Q: What surface of the target does the binder cover?

A: The target is primosomal replication protein N from Betaproteobacteria, possibly just one domain of it. The binder, a nanobody, covers a helical stretch with exposed leucines, the neighbouring strands and part of an acidic tail. All effects on binding described here are calculated, not measured.

Q: These are the starting sequences, each numbered sequentially rather than by an antibody scheme.

Target: MLTGKLLELAALRYTPAGIPALNFRIVHHSQQVEAGSPRLVECEMPALALGQTALLLAGAKPGDALRLTGFLAAKSLKSRTPVLHVNEIEFLEGIDHGI

Nanobody: EVQLVESGGGLVQAGDSLRLSCTASGRISSNAVVAWFRQAPGKEREFVSVIFWRRGSTDYADSVRGRFSISADSAKNTVYLQMNSLKPEDTAVYYCAVLTLRPRGSPSGRGYDEHWGQGTQVTVSS

Computed backbone of the complex, before any changes:
């Protein structure tokens, strides 16, 4: 599970099987306790959504707050960079309805 | 609760046109995404076209791009799919779906609702 704000959205694309796909980035900020000491955390995570989740995210805006659940996988057979494959989303405060 | 009713399906010949309609019983939220899907016998349901309700922008699967056109009449809570140059490969049950973002506390756990119509049959003979 990862919470963060939507940073970048690629254009909606389609897999060879015709499934909607959306590549995006999320920025995470939190305060954690590590070995008894507080730590501010900031990181960016590349992510991929498929299907209906991709359609919904294609309508979102940078700065929208999200909670994502999914799994990590390598970007490709040639690149071990992790990508978050999203199974579930929850839109949090900051979602713009009907501007 | 939004209910969707598709109409306009039928039996046509290759090269013909049809227009499908999808009418919602209630107001479609401005943050909604409305999409058409189709399912041919023995195949999985596939994406056809989408309209983003707030922006009015549209997109299409590659197999229908240039032949199909999605549009909306917000006053009538209706989405249309104009299908031109129909091919036998377009034969399927066509489903309308509305995907709506929920505010916090969604019971689905996904953060959005899905509403589907009953489907309308389109059959294209060669």
């Amino acid at each position: 599970m990862l919470t963060g704000k939507l940073l970048e959205l690629a254009a909606l694309r389609y897999t060879p099987a015709g499934i909607p796909a959306l590549n995006f980035r999320i920025v995470h900020h939190s305060q954690q306790v590590e070995a008894g000491s507080p730590r501010l955390v900031e990181c960016e995570m590349p992510a991929l959504a498929l299907g209906q989740t991709a359609l919904l995210l294609a309508g979102a805006k940078p700065g929208d707050a999200l909670r994502l659940t999914g799994f990590l996988a390598a970007k490709s057979l040639k690149s071990r960079t992790p990508v978050l494959h999203v199974n579930e989303i929850e839109f949090l405060e900051g979602i713009d309805h009907g501007i | 609760e939004v209910q969707l009713v598709e109409s306009g399906g039928g039996l046509v010949q290759a090269g013909d046109s049809l227009r499908l309609s999808c009418t919602a019983s209630g107001r479609i939220s401005s943050n909604a995404v409305v999409a058409w899907f189709r399912q041919a016998p023995g195949k999985e349901r596939e994406f056809v076209s989408v309209i983003f309700w707030r922006r009015g922008s549209t997109d299409y699967a590659d197999s229908v791009r240039g032949r199909f056109s999605i549009s909306a009449d917000s006053a009538k809570n209706t989405v249309y799919l104009q299908m031109n140059s129909l091919k036998p490969e377009d034969t399927a049950v066509y489903y309308c779906a509305v995907l709506t973002l929920r505010p916090r506390g969604s019971p689905s756990g996904r953060g959005y609702d899905e509403h589907w119509g009953q489907g309308t049959q389109v059959t294209v003979s060669s």

The first variant changes the binder's arginine 110 to tyrosine and glutamate 114 to aspartate. What happens?

A: Both sit in CDR3, where Arg110 grazes the target's Ile89 and Glu90, and Glu114 its Gln52. The pair is predicted to be severely damaging, and no reliable pose emerges. Such faint contacts don't explain the loss.

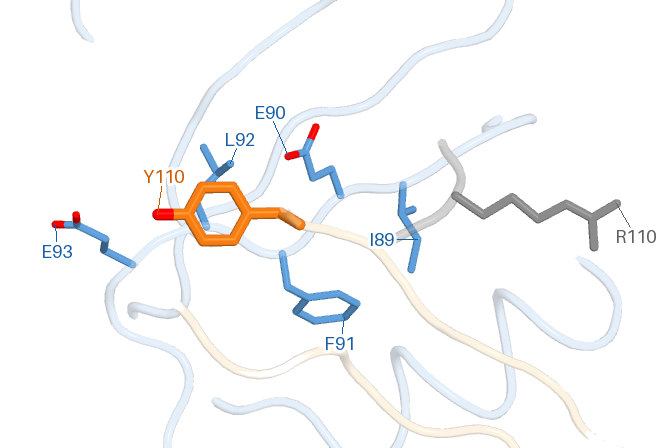
Arginine 110 to tyrosine, overlaid on the starting pose near target Ile89 and Glu90, with the old side chain gray, the new one orange and target residues blue. The close-ups each come from a single predicted structure, whose polar contacts are dashed; some don't hold up in repeat predictions, and the text doesn't count them.

Q: What about arginine 54 to valine with leucine 101 to arginine?

A: Arg54 in CDR2 brushes the target's tail, while Leu101 in CDR3 rests against its Leu56 and Phe91. The modelled interaction gets stronger, and this variant becomes the current lead. Val54 makes no lasting contact, and the binder's Gly111 loses a backbone hydrogen bond to target Ile89. Arg101 keeps the Phe91 contact and adds a salt bridge to target Glu93. That charge pairing may help, though this variant alone cannot separate the mutations.

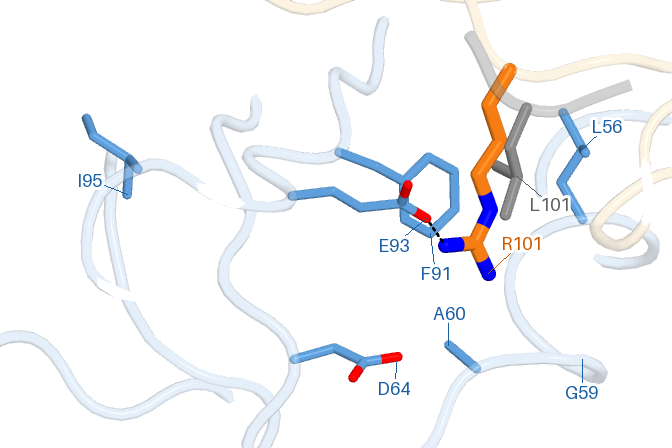
Leucine 101 to arginine, with target Leu56, Asp64, Phe91 and Glu93.

Q: And aspartate 59 to asparagine?

A: Asp59 in CDR2 hydrogen-bonds to the target's Tyr14. The modelled interaction gets much weaker, with no dependable pose. Asparagine is nearly the same size, so the tyrosine hydroxyl probably favors a charged acceptor.

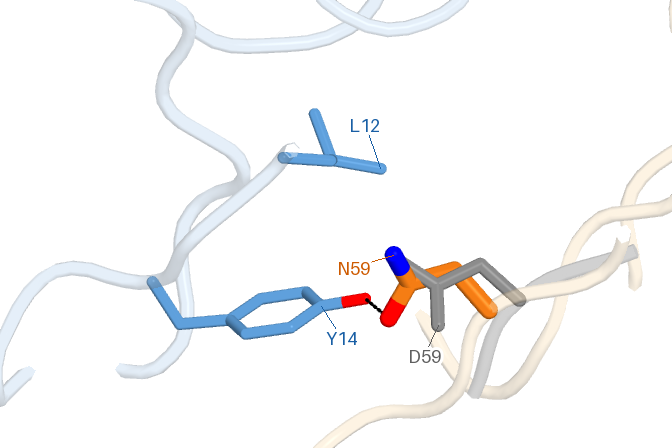
Aspartate 59 to asparagine, with target Leu12 and Tyr14.

Q: How does leucine 99 to phenylalanine fare with tyrosine 112 to serine?

A: Both CDR3 residues lie against the target's Gln52 and Leu56, and Leu99 also reaches its Leu55. The combination is predicted to be highly damaging, and the binder's placement becomes uncertain. Crowding at 99 or lost packing at 112 could each be responsible.

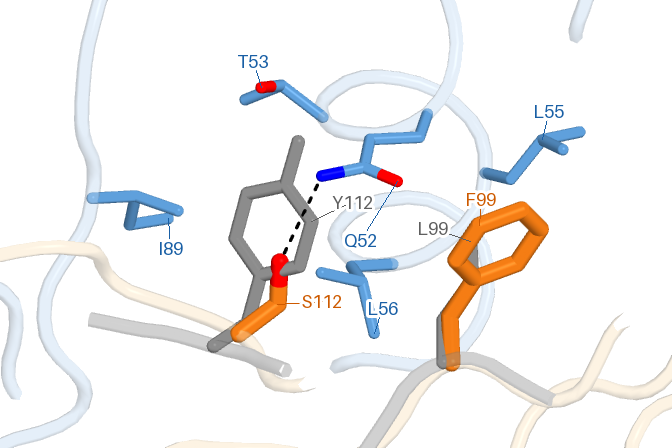
Leucine 99 to phenylalanine and tyrosine 112 to serine, with target Gln52, Leu55 and Leu56.

Q: What does valine 50 to phenylalanine do?

A: Val50 in CDR2 meets Leu55 on the target's helix. With phenylalanine, the modelled interaction gets weaker. The ring keeps that contact and also reaches target Leu12, but its bulk may disturb an already close fit.

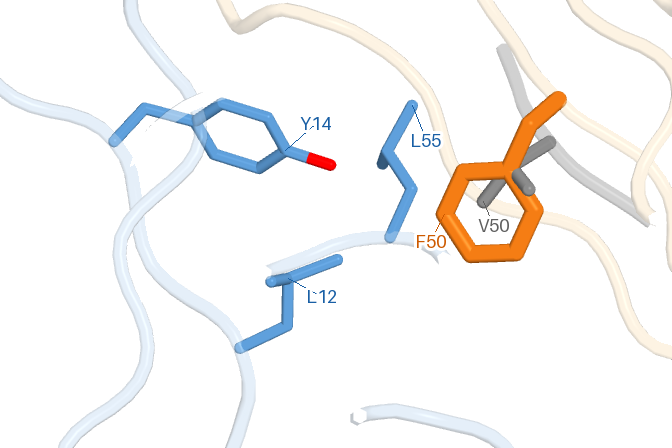
Valine 50 to phenylalanine, with target Leu12, Tyr14 and Leu55.

Q: Suppose we return arginine 101 to leucine?

A: Arg101 lies against target Phe91 and pairs with Glu93. Reverting it, with Val54 still present, is predicted to be very damaging. Leucine touches target Leu56 and Phe91, and the Gly111 backbone bond returns, but the salt bridge disappears and the binder's Val33 slips off target Leu55. This points to Arg101 as the source of the earlier gain.

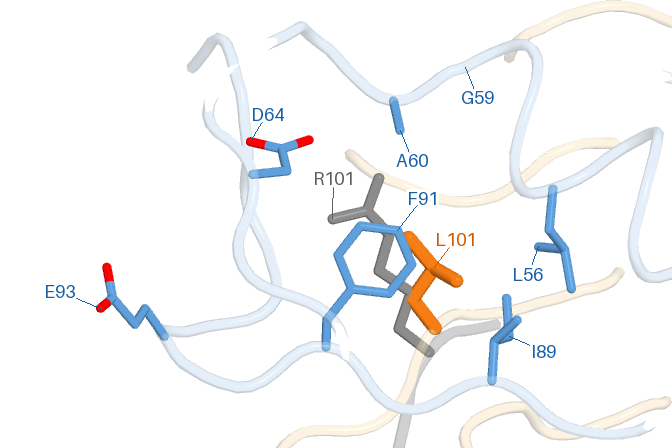
Arginine 101 to leucine, with target Leu56, Phe91 and Glu93.

Q: And arginine 101 to glutamate?

A: This reverses the charge of the side chain touching target Phe91 and Glu93. The modelled interaction gets far weaker, and no convincing pose remains. Repulsion from the target's nearby Glu93 and Asp64 is a likely cause.

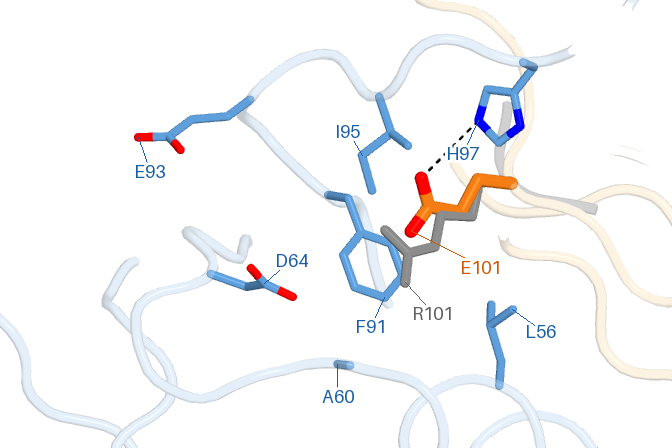
Arginine 101 to glutamate, with target Asp64, Phe91 and Glu93.

Q: What comes of phenylalanine 52 to isoleucine plus arginine 55 to alanine?

A: In CDR2, Phe52 covers the target's Ala58 and Gly59, and Arg55 hydrogen-bonds to the Ala58 backbone. The pair is predicted to be tolerated, without displacing the current lead. Ile52 covers the same spot, while Ala55 loses contact. Elsewhere, the binder's Phe37, Arg101 and Arg104 pick up target Leu55, Asp64 and Leu92, respectively, perhaps offsetting the lost bond.

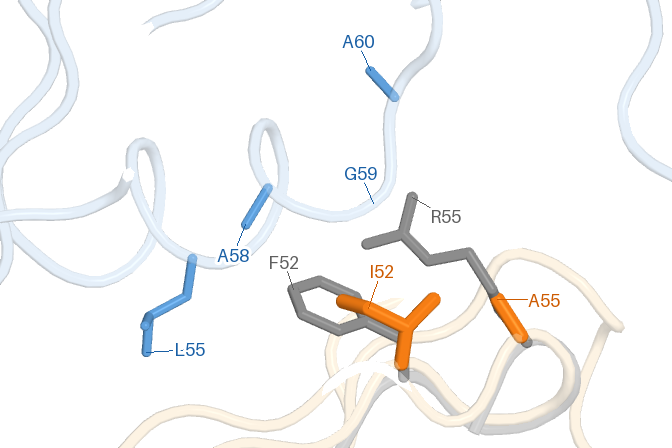
Phenylalanine 52 to isoleucine and arginine 55 to alanine, with target Ala58 and Gly59.

Q: How about valine 50 to tryptophan?

A: This replaces the compact side chain against target Leu55. The mutation is predicted to be severely damaging and yields no trustworthy pose. Tryptophan is larger than phenylalanine and fares worse, suggesting that space here is limited.

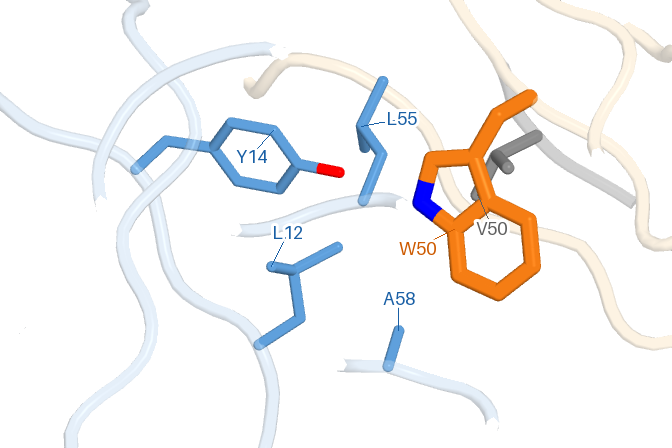
Valine 50 to tryptophan, with target Leu12, Tyr14, Leu55 and Ala58.

Q: What follows from tyrosine 112 to lysine?

A: Tyr112 leans on the target's Gln52 and Leu56. The modelled interaction gets weaker. Lysine reaches both, but the binder's framework Phe37 loses touch with Gln52. A flexible, charged chain probably covers this part of the helix less well than a broad ring.

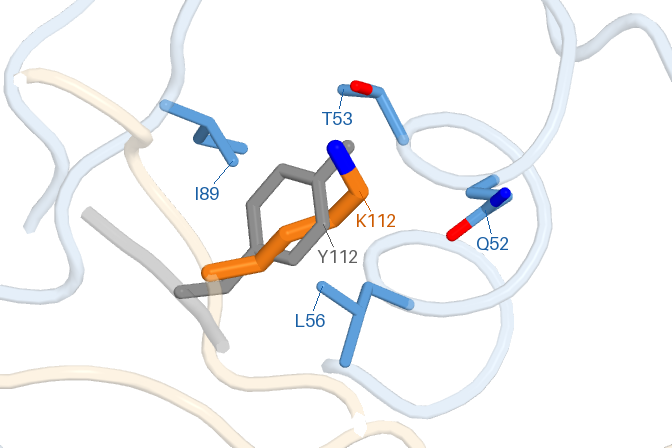
Tyrosine 112 to lysine, with target Gln52, Thr53, Leu56 and Ile89.

Q: And arginine 110 to lysine with glutamate 114 to glycine?

A: In the current lead, Arg110 shares a backbone hydrogen bond with target Ile89, and Glu114 hydrogen-bonds to target Gln52. The modelled interaction is essentially unchanged, so the lead stays. Lys110 only skims the target, Gly114 makes no stable contact, and Phe37 leaves Gln52. New hydrogen bonds, from the binder's Gly105 backbone to target Glu90 and from Tyr112 to Gln52, may compensate.

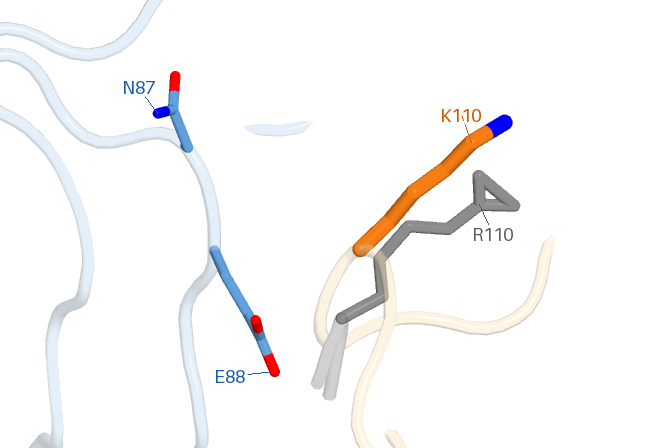
Arginine 110 to lysine, with target Asn87 and Glu88.

Q: What does asparagine 31 to histidine do?

A: Asn31 in CDR1 makes only glancing contact with target Glu93. Histidine is predicted to be advantageous and joins Val54 and Arg101 in the current lead. It lies against target Gly94 and hydrogen-bonds to its backbone, while Arg101 gains a salt bridge to target Asp64. Glycine leaves its backbone accessible, which plausibly suits a flat, polar ring.

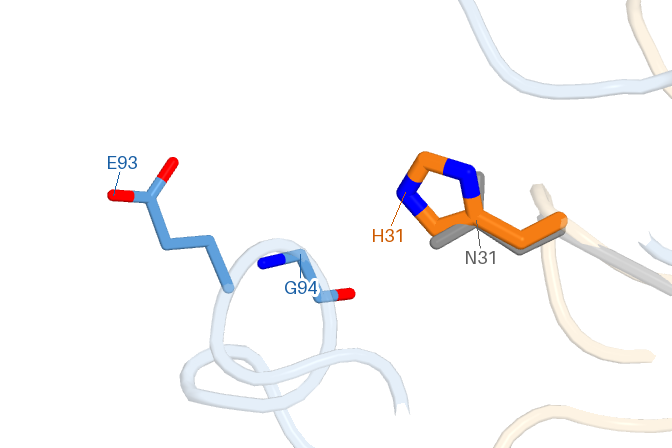
Asparagine 31 to histidine, with target Glu93 and Gly94.

Q: What about arginine 101 to glutamine?

A: Arg101 now pairs with target Asp64 and contacts Phe91 and Ile95. The modelled interaction gets much weaker. Glutamine retains only the Phe91 contact. Taken with leucine and glutamate, this suggests that the position needs positive charge and reach.

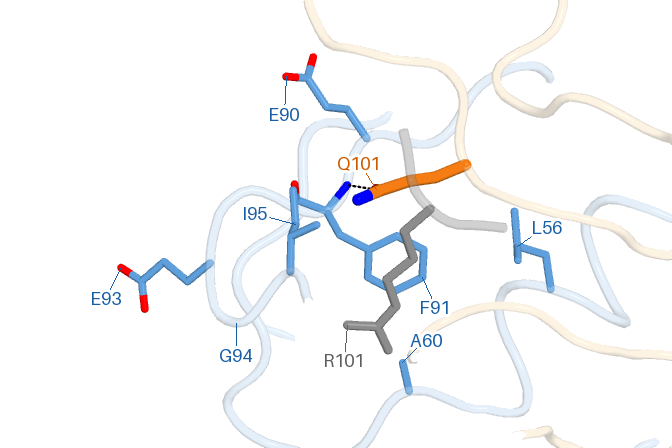
Arginine 101 to glutamine, with target Phe91, Glu93 and Ile95.

Q: And glycine 109 to serine?

A: Gly109 in CDR3 just brushes target Glu88. The mutation is predicted to be tolerated, with no clear gain, and is not carried forward. Serine makes no persistent contact, although the binder's Tyr112 picks up target Thr53. This peripheral spot seems to have room for a small side chain.

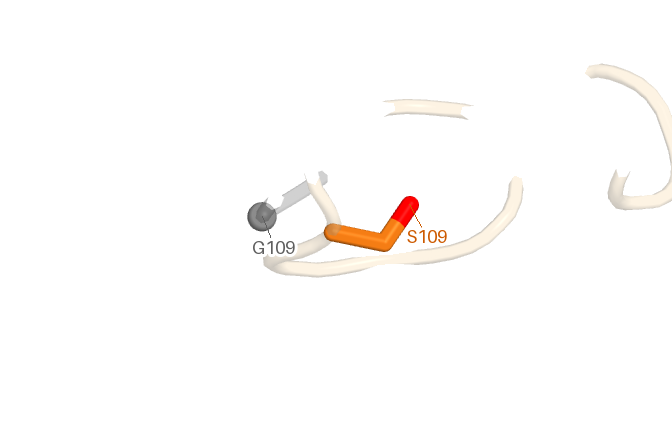
Glycine 109 to serine, with no target residue near enough to draw.

Q: How does valine 33 to threonine fare with tyrosine 112 to serine?

A: Val33 in CDR1 touches the target's Leu55 and Leu56, and Tyr112 touches Leu56. Together the mutations are predicted to be highly damaging. Thr33 stays against Leu55 and hydrogen-bonds to its backbone but loses Leu56, which Ser112 still touches. The binder's His31 also loses its bond to Gly94. Thinner nonpolar cover over the leucines may be the cost, though neither mutation is isolated.

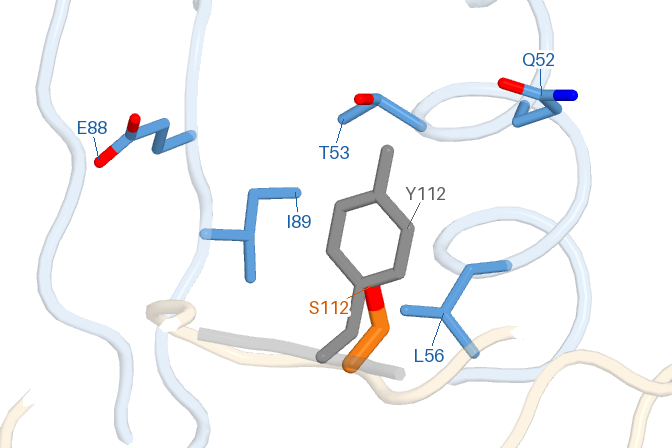
Tyrosine 112 to serine, with target Gln52, Thr53 and Leu56.

Q: What happens with arginine 110 to aspartate and glycine 111 to methionine?

A: Both lightly touch the target's strand around Ile89. The modelled interaction gets weaker. Asp110 loses contact, while Met111 settles against target Thr53, Asn87 and Glu88. An acid near the target's glutamates, or the loss of glycine's flexibility, could outweigh that added packing.

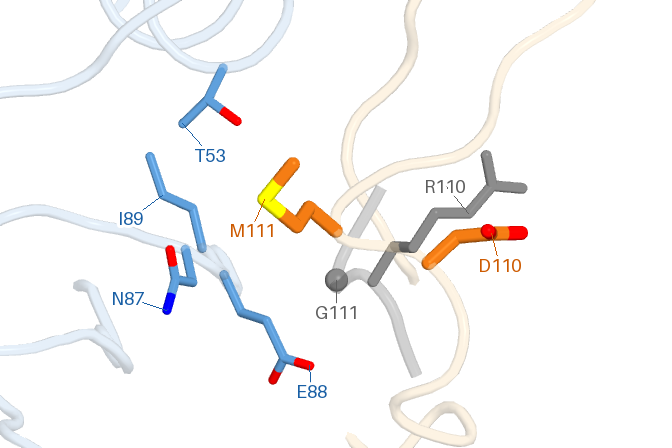
Arginine 110 to aspartate and glycine 111 to methionine, with the old binder overlaid on the new pose beside target Thr53, Asn87, Glu88 and Ile89.

Q: And arginine 102 to tyrosine with tyrosine 112 to leucine?

A: Arg102 in CDR3 grazes target Glu90 and Ile95, while Tyr112 rests on Leu56. The pair is predicted to be very damaging. Tyr102 hardly reaches target Phe91, and Leu112 contacts Gln52 and Leu56. The binder's His31, Arg101 and Arg104 gain packing contacts, but His31 loses its Gly94 bond. That loss, the removed charge or the missing ring at 112 might each contribute.

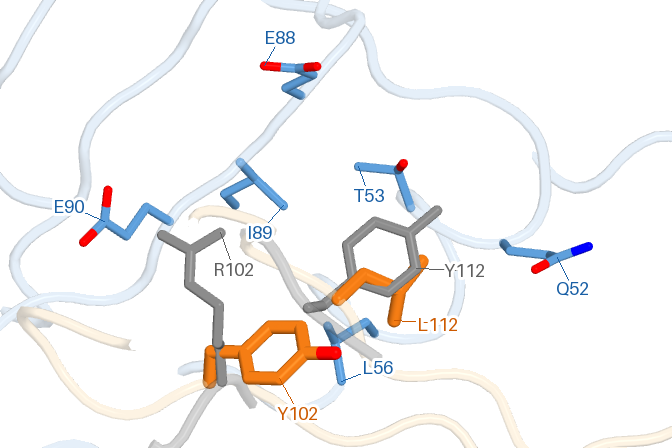
Arginine 102 to tyrosine and tyrosine 112 to leucine, with target Gln52, Leu56 and Glu90.

Q: What about valine 50 to phenylalanine with leucine 99 to tyrosine?

A: Both residues touch target Leu55, and Leu99 also meets Gln52. The modelled interaction gets far weaker, leaving no credible pose. Two added rings probably crowd the helix. Phe50 is already predicted to be damaging alone, and Tyr99's share is unclear.

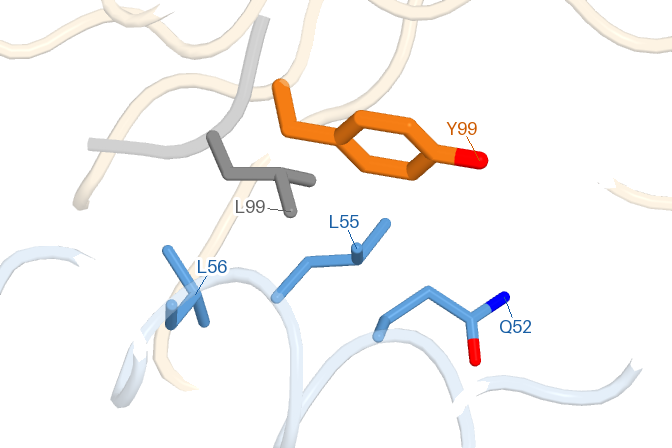
Leucine 99 to tyrosine, with target Gln52, Leu55 and Leu56.

Q: Which design comes out best overall?

A: The one carrying asparagine 31 to histidine, arginine 54 to valine and leucine 101 to arginine. Its modelled interaction is far stronger than the starting design's, though the predicted interface is only moderately certain.

Final nanobody: EVQLVESGGGLVQAGDSLRLSCTASGRISSHAVVAWFRQAPGKEREFVSVIFWVRGSTDYADSVRGRFSISADSAKNTVYLQMNSLKPEDTAVYYCAVLTRRPRGSPSGRGYDEHWGQGTQVTVSS

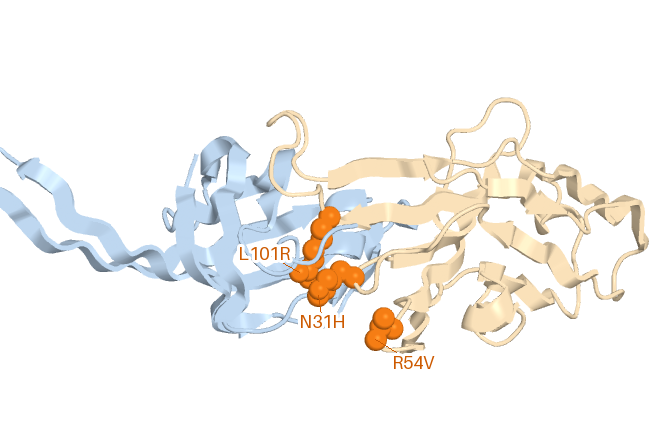
The whole final complex, with the target pale blue, the binder pale orange and the mutated side chains as orange spheres.

Q: What does this target want from a binder?

A: The predictions favor close nonpolar cover of the target's Leu55 and Leu56. The binder supplies it through Val33, Val50, Leu99, framework Phe47 and the Tyr112 ring, although positions 33 and 99 change only in pairs and Phe47 is untested.

Around that core, they favor arginine at binder position 101, lying along target Phe91 and reaching Asp64 or Glu93; aspartate at 59, facing target Tyr14; and histidine at 31, against the target's Gly94 backbone. Binder positions 52, 55 and 109 appear more forgiving, while results at 110 and 114 depend on the combination.

They argue against large rings at 50, and possibly 99, against neutralizing Asp59, against neutral or acidic residues at 101, and against replacing Tyr112. Extra contacts alone do not reliably improve predicted binding.